The target is a DUF7662 domain-containing protein from Streptosporangiales, and the sequence here may be just one domain of it. The site is a patch of helices and loops, with a little strand, where aromatic side chains lie among charged and polar ones. The binder is an antibody Fv with a heavy chain (HC) and a light chain (LC).

Target sequence: MVRREQYERLERHLRSDGRQRIEMTFAEVSAVIGAALPRSAFDYQAWWATDSKHTQAVWLNAGFQARPNLTAQRATFTKTADG

Starting antibody: VH: EVQLVESGGGLVQPGGSLRLSCAASGFPLSFRFMNWVRQAPGKGLEWVGEIEPKALGSTTHYAESVKGRFTISRDDSKNSLYLQMNSLKTEDTAVYYCARESTTNDPDESPELVLGPWGQGTTVTVSS VL: DIVMTQTPLSLSVTPGQPASISCKSSQSLLDEYGFTYLNWVLQKPGQSPQRLIYEISKRDSGVPDRFSGSGSGTDFTLKISRVEAEDVGVYYCMQSLEGWTFGQGTKLEIK

The predicted pose of the binder on its target:
């Protein structure tokens, strides 16, 4: 089980990057978090496209929307219009 | 086109060994949870085990009925999944399928990636 | 070990009539992120199994809308609103939360 504080490492990473569009492999995301991604991240596009009420959705707090490519195991974080 | 093709089945005596292969095309095996499932003659489906994506360390898990006797492995360079079966019992007689765990509505996936998460099967008969 | 229990184990249905299959799990299939790992799999005569439904109610690509899944917690149902001849086969519920576990299967036949 990935803890909230581990997901917060990803939030800080994205917030500190400065780019409007950030591509990361699932392995790179996992390395930043310091834990393996859950099975749901590999199985469901909706895991990445969730709203702010879910503990993993820290990219929203950093002002990004996430878009996964499950086949390529890549996530694209794009700065939102309001944030 | 996404395809999974099982091979390596045959007739073997109890206590023997066999190695099954599953050749994948149309997607990298290392990116997916891959599973082995078996079906004894006239019976239902039974999960055998899984291997996790390379990103999760390629960790394997097994049903209690095969733990310690069967080993799942993957060769990324050949895009192939293997099931090494040792200490075979008559109860292991079945058609063996490899199966990809399906993903949901991925906008980057082509239609052929959705067509078949299961192979055609390969038959193992354990009989004296 | 998660146990999956299906009822009935066989159904004989007149074409055009509805069918309903129940599945119960020995524990919740809900993960911490709100996904429920309940699937329905069909094995048509002489064919490899194929998934019809994932996450309780979501149809895989190409699955007709006469198939619907419902349920929550540990109780799940697959419904076929209007059975057709091509629907014959064995239907399995399957959990995919911790490994895979199949129910016993429900054989659907046309009467």
């Amino acid at each position: 089980m990935v803890r909230r504080e581990q997901y917060e490492r990803l939030e800080r990473h994205l917030r500190s990057d400065g780019r409007q569009r950030i591509e990361m492999t699932f392995a790179e995301v996992s390395a930043v978090i310091g834990a393996a991604l859950p099975r749901s991240a590999f199985d469901y596009q909706a895991w990445w496209a969730t709203d702010s009420k879910h503990t993993q959705a820290v990219w929203l707090n950093a002002g990004f929307q996430a878009r996964p490519n499950l086949t390529a195991q890549r996530a694209t974080f794009t700065k939102t219009a309001d944030g | 086109e996404v395809q999974l093709v099982e091979s390596g089945g045959g007739l073997v005596q109890p206590g023997g060994s066999l190695r099954l292969s599953c050749a994948a095309s149309g997607f990298p095996l290392s990116f997916r949870f891959m599973n082995w499932v078996r079906q004894a003659p006239g019976k239902g489906l039974e999960w055998v085990g899984e291997i996790e994506p390379k990103a999760l360390g390629s960790t394997t898990h097994y049903a209690e009925s095969v733990k310690g006797r069967f080993t799942i492995s993957r060769d990324d360079s050949k895009n192939s999944l293997y099931l090494q079966m040792n200490s075979l019992k008559t109860e292991d007689t079945a058609v063996y399928y490899c199966a990809r765990e399906s993903t949901t509505n991925d906008p980057d996936e082509s239609p052929e990636l959705v067509l078949g998460p299961w192979g055609q099967g390969t038959t193992v008969t354990v009989s004296s | 070990d998660i146990v999956m229990t299906q009822t009935p184990l066989s159904l004989s249905v007149t074409p055009g009539q509805p069918a309903s299959i129940s599945c119960k799990s020995s524990q919740s299939l809900l993960d911490e992120y709100g996904f429920t790992y309940l699937n329905w799999v069909l094995q048509k005569p002489g064919q490899s199994p194929q998934r019809l439904i994932y996450e309780i109610s979501k149809r895989d690509s190409g699955v007709p809308d006469r198939f619907s899944g419902s349920g929550s917690g540990t109780d799940f149902t697959l419904k076929i609103s209007r059975v057709e001849a091509e629907d014959v086969g064995v239907y399995y519920c399957m959990q995919s939360l911790e490994g895979w576990t199949f129910g016993q299967g429900t054989k659907l036949e046309i009467k």

Every structure and binding effect below is computed rather than measured. Numbering runs sequentially along each chain, not by an antibody scheme. Antibody residues are marked HC or LC, and unmarked residues belong to the target.

At the outset, HC CDR1 and CDR2 gather around the target's F42, while HC E50 and HC E101 form salt bridges with R39. Aromatic residues of LC CDR1 cover the surface around S40, Y44 and W47. Each step is made on, and compared with, the best design so far, called the parent sequence.

The first step, LC F35L + LC Y54R, is disfavored by the calculation. In the parent, LC F35 lies against S40, Y44, A46 and W47, and the framework residue LC Y54 also touches Y44. The variant has no reliable pose. Losing aromatic packing is a plausible cost, but either replacement could be responsible.

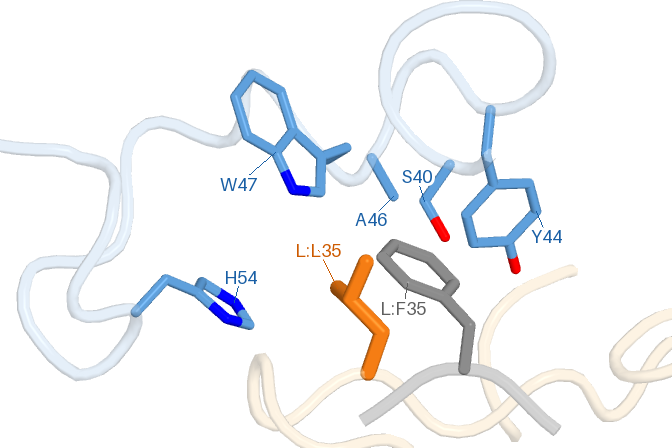
LC F35L beside target S40, Y44, A46 and W47, with the old side chain gray, the new one orange and target residues blue. These views use one predicted model apiece and draw its polar contacts as dashes; a bond that most other predictions lack is treated as absent in the text.

With HC P53Y + LC E55L, predicted binding is reduced. The CDR2 proline rests on F42, and the light-chain glutamate on Y44. Tyrosine is much larger than proline and constrains the backbone less, which might disturb the loop, though the new complex is too uncertain to tell.

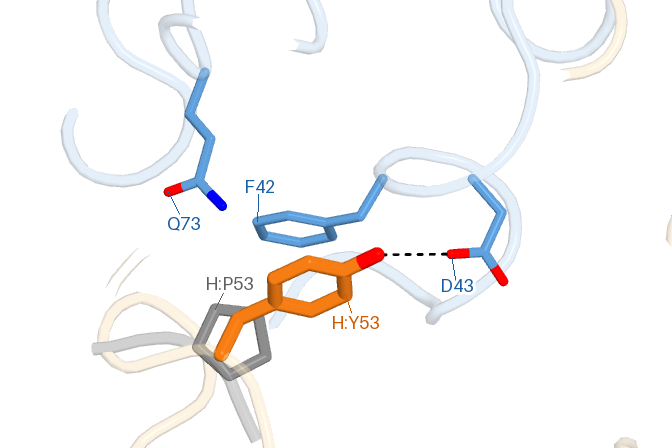
HC P53Y near target F42, D43 and Q73.

HC F33Y underperforms in silico. This CDR1 phenylalanine sits against R39 and F42, and tyrosine adds only a hydroxyl. No dependable pose emerges, but the result suggests there is little room, or no good partner, for a polar group at the ring's tip.

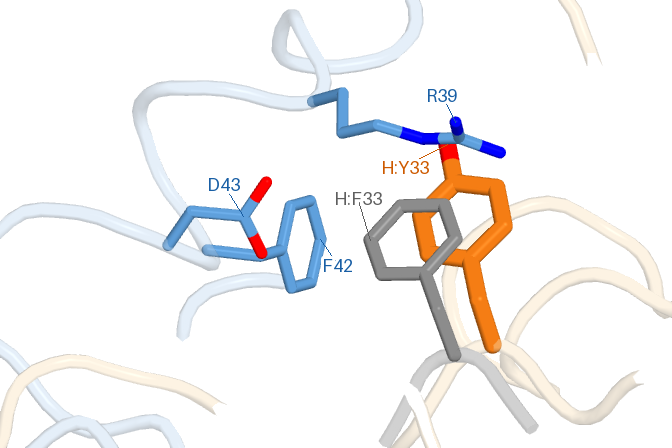
HC F33Y with target R39, F42 and D43.

HC F31L + LC Y37H comes out behind in the prediction. HC F31 normally contacts A72 and Q73, while LC Y37 lies against R39, S40 and Y44 and hydrogen-bonds to S40. A shorter histidine may not reach those partners, although the variant cannot be placed confidently and the two effects cannot be separated.

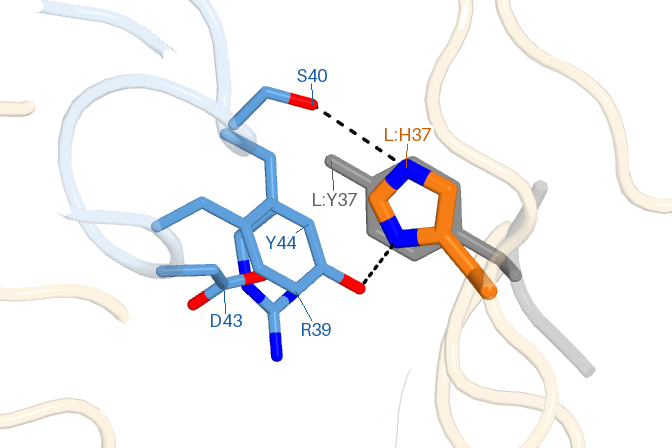
LC Y37H among target R39, S40, D43 and Y44.

HC E101R + HC D106E, both in CDR3, is favored by the calculation and becomes the parent sequence. HC E101 pairs with R39 but sits close to the negative D43. Arginine reverses that arrangement, packing and forming a salt bridge with D43 while lying near the positive R39. LC Y37 also gains a hydrogen bond to D43. At HC 106, a backbone hydrogen bond to Q45 gives way to packing. Serving D43 may be the better trade because R39 already has HC E50, but neither replacement is tested alone.

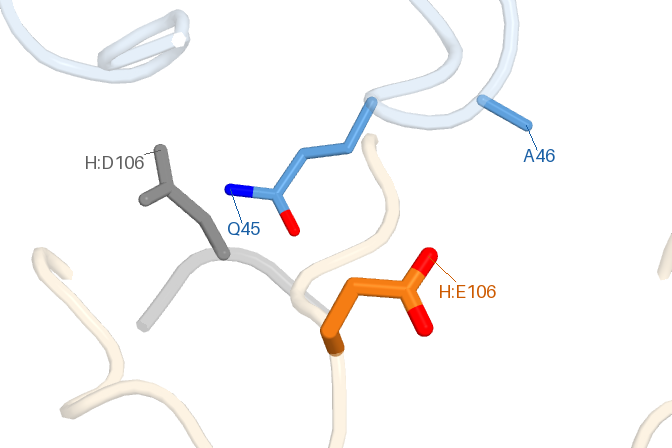
HC D106E near target Q45 and A46, with the old binder laid onto the new pose.

With HC T103R + HC T104S, the modelled interface improves, and both are carried forward. HC R103 keeps the threonine's contact with L70, adds packing against D43 and hydrogen-bonds to T71. HC S104 does what its predecessor did, bonding to the backbone of D43 and touching Y44. The arginine's longer reach is a possible explanation, though the gain belongs to the pair.

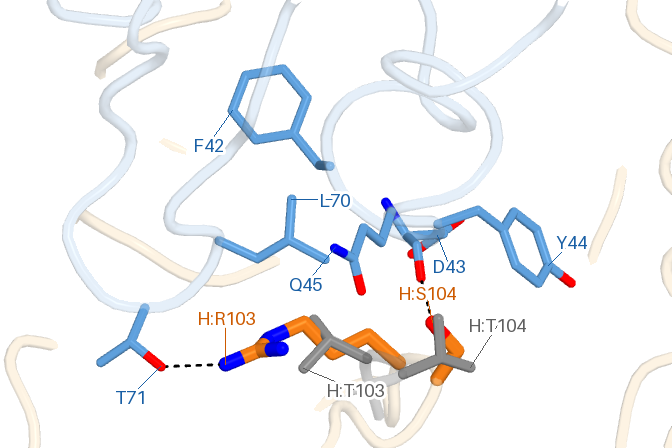
HC T103R + HC T104S with target D43, Y44, L70 and T71.

HC S104F + LC E55W is strongly disfavored by the calculation. Both original residues touch Y44, and phenylalanine lacks the hydroxyl that serine offers to the backbone of D43. Two large rings may crowd this area, but there is no trustworthy pose to confirm it.

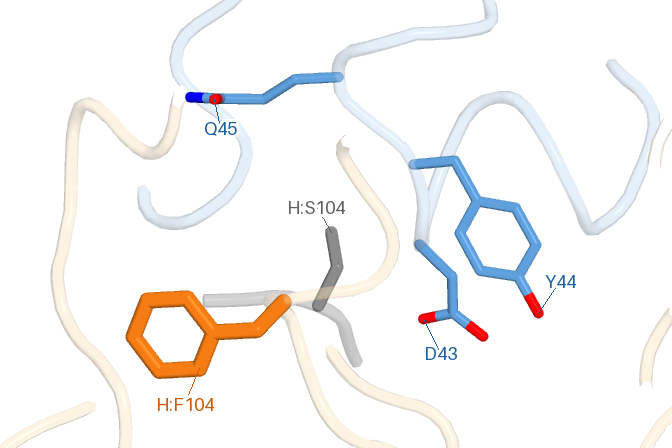
HC S104F beside target D43, Y44 and Q45.

For HC F31L + HC M34T, predicted binding is reduced. Leucine keeps the packing and backbone hydrogen bond with Q73 but loses A72. Elsewhere, HC P53 comes off F42 and LC Y54 comes off Y44. Neither residue at HC 34 makes steady contact with the target, so any effect there is probably indirect, perhaps through support of CDR1.

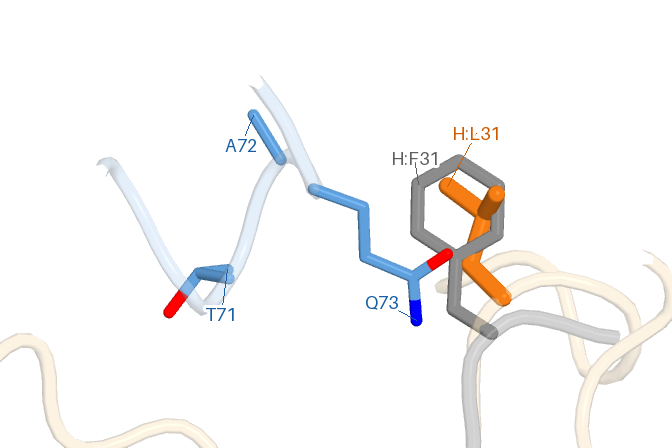
HC F31L near target T71, A72 and Q73.

HC L56I comes out far ahead in the prediction and joins the parent sequence. Both side chains sit in CDR2 against A36, L37 and F42, so the contacts alone do not explain the gain. Isoleucine branches closer to the backbone, which may steady the loop or fit this hydrophobic patch more closely.

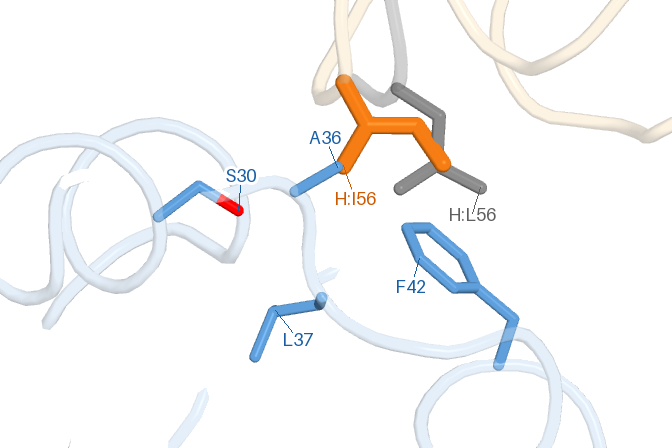
HC L56I with target A36, L37 and F42.

With HC I56L + HC L113V, the modelled interface deteriorates sharply. Leucine again meets A36, L37 and F42, while valine in CDR3 loses a faint contact with T71. Since this undoes the previous step, the return to leucine probably explains much of the drop.

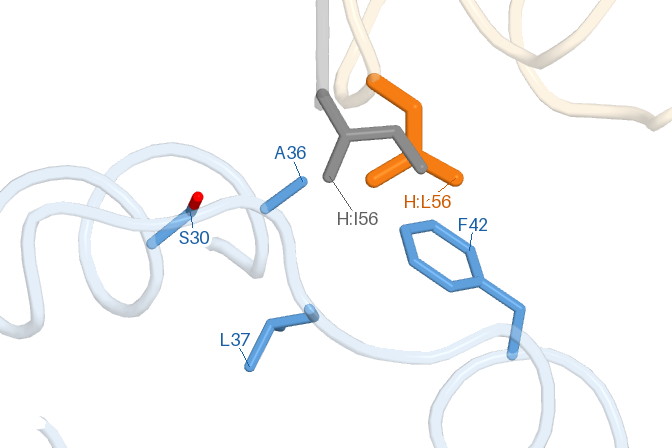
HC I56L with target A36, L37 and F42.

HC L113Q leaves predicted binding essentially unchanged, and the parent sequence keeps its leucine. Either side chain only grazes T71, which fits a peripheral position where polarity matters little.

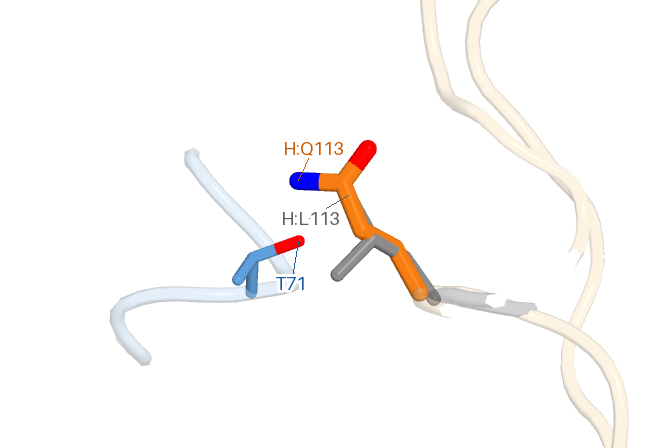
HC L113Q beside target T71.

HC A55W + LC E32I underperforms in silico by a wide margin. Tryptophan keeps the alanine's contacts with F26, A27 and F42, reaches S30 and hydrogen-bonds to Q73. LC 32 touches M1 either way, and LC Y37 gains a bond to the backbone of S40. However, HC F31 loses its packing on A72 and Q73, and HC P53 loses F42. The large ring may win its contacts by displacing its neighbors, though removing the light-chain charge could also contribute.

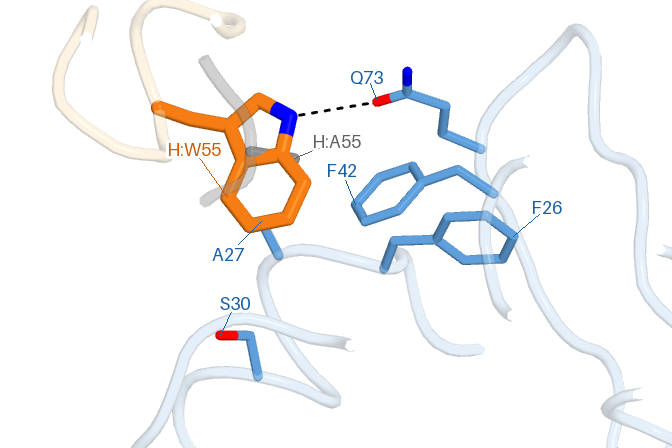
HC A55W among target F26, A27, S30, F42 and Q73.

HC F31N + HC R101Y comes out far behind in the prediction. Asparagine holds on to Q73 and trades packing on A72 for a hydrogen bond to the backbone of T71. Tyrosine merely brushes D43, where arginine had a salt bridge, and the parent's bridge from HC E52 to R39 also disappears. LC Y37 picks up contacts with R39 and S40, but the lost charge pairing may well outweigh them.

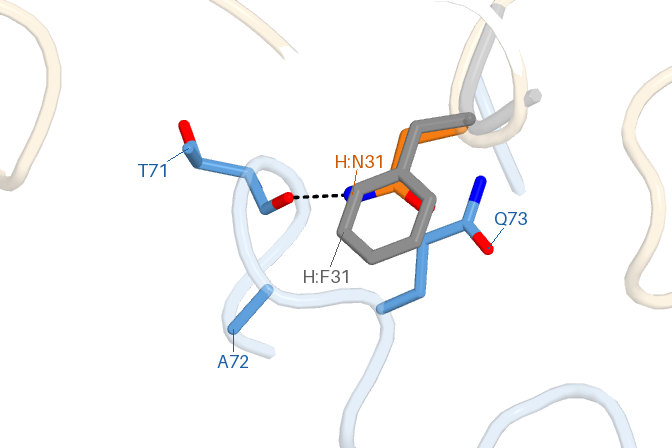
HC F31N near target T71, A72 and Q73.

HC F31L + HC S104E comes out about level in the prediction and is not kept. Leucine again loses A72. Glutamate preserves the backbone-to-backbone bond with D43 and the packing on Y44, while its side chain bonds to the backbone of Q45 instead of that of D43. Both replacements may be nearly neutral, or one may offset the other.

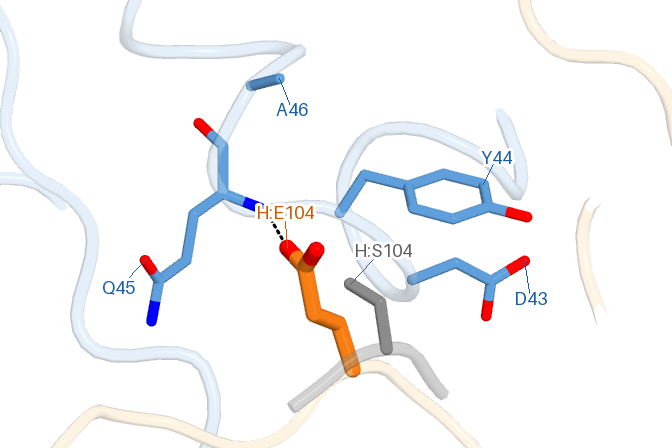
HC S104E beside target D43, Y44, Q45 and A46.

With HC I56F, predicted binding is greatly reduced. Isoleucine nestles against A36, L37 and F42, whereas the phenylalanine variant finds no convincing pose. Together with the leucine result, this suggests that shape matters here and hydrophobicity alone is not enough.

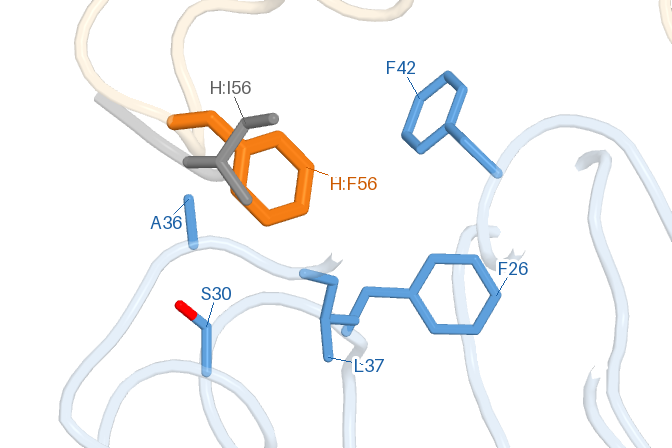
HC I56F with target F26, A36, L37 and F42.

HC S104I is disfavored by the calculation. The backbone-to-backbone bond with D43 and the contact with Y44 survive, but the side-chain hydrogen bond is gone. Threonine, serine and glutamate all bond to the target's backbone from here, so isoleucine's lack of a polar group is the likely cost.

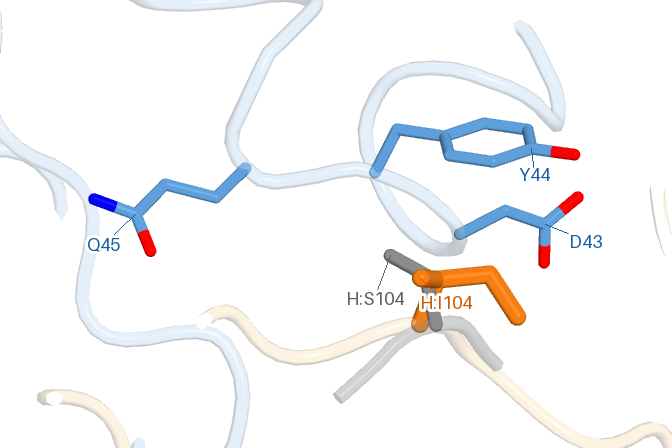
HC S104I beside target D43, Y44 and Q45.

LC E55L, now on its own, underperforms in silico. This CDR2 position still touches Y44, but LC Y37 switches its hydrogen bond from the side chain of S40 to its backbone. Glutamate may help maintain the local polar arrangement, although so small a shift does not clearly explain the result.

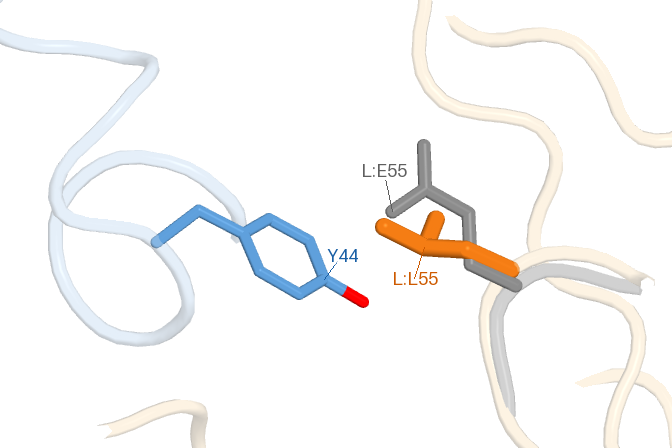
LC E55L next to target Y44.

With LC Y33I, the modelled interface deteriorates severely. The CDR1 tyrosine hydrogen-bonds to the target's Y7 and lies against P38, W47 and Q56. The variant's placement is uncertain, but isoleucine offers neither the hydroxyl nor the flat ring, and either loss could matter.

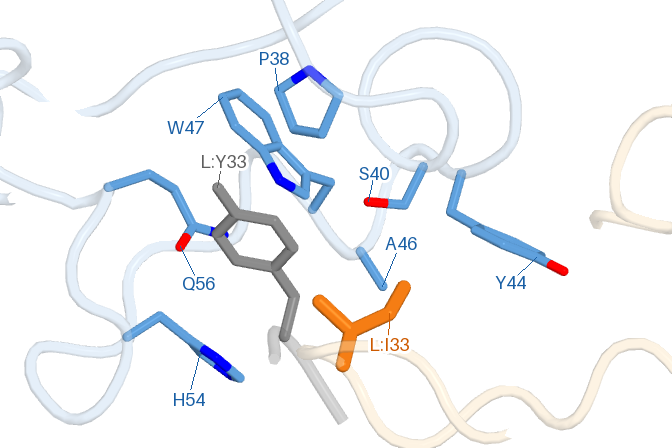
LC Y33I among target P38, W47, H54 and Q56.

The best design overall carries HC L56I + HC E101R + HC T103R + HC T104S + HC D106E, with the light chain unchanged. It comes out far ahead of the starting antibody in the prediction, and its interface is modelled with confidence.

Final antibody: VH: EVQLVESGGGLVQPGGSLRLSCAASGFPLSFRFMNWVRQAPGKGLEWVGEIEPKAIGSTTHYAESVKGRFTISRDDSKNSLYLQMNSLKTEDTAVYYCARRSRSNEPDESPELVLGPWGQGTTVTVSS VL: DIVMTQTPLSLSVTPGQPASISCKSSQSLLDEYGFTYLNWVLQKPGQSPQRLIYEISKRDSGVPDRFSGSGSGTDFTLKISRVEAEDVGVYYCMQSLEGWTFGQGTKLEIK

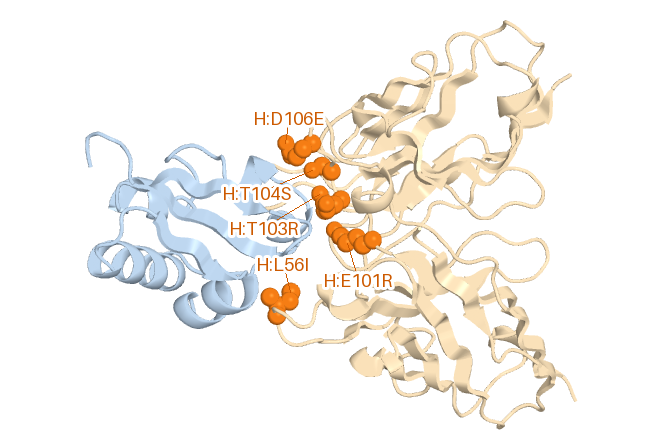
The whole final complex, with the target pale blue, the binder pale orange and side chains that differ from the start as orange spheres.

On this target, the predictions favor a close hydrophobic fit around A36, L37 and F42. Isoleucine at HC 56 is the clearest single preference, flanked by a small HC A55, HC P53 and a plain phenylalanine at HC 33. They also favor a partner for each of the neighboring charges: HC E50 and HC E52 for R39, and HC R101 for D43, with HC R103 reaching on to L70 and T71. Each arginine arrives with a second replacement, so its individual value is less certain. HC 104 appears to want a polar side chain that can bond to the target's backbone.

On the light chain, the favored design keeps the aromatic LC Y33, LC F35 and LC Y37 over the surface from P38 to W47, with the most direct evidence for LC Y33, and retains LC E55 beside Y44. The calculations argue against leucine or phenylalanine at HC 56, an added hydroxyl at HC 33, and hydrophobic replacements at HC 104 or LC 55. With less certainty, they also disfavor large rings at HC 53 and HC 55, even where the ring makes new contacts of its own.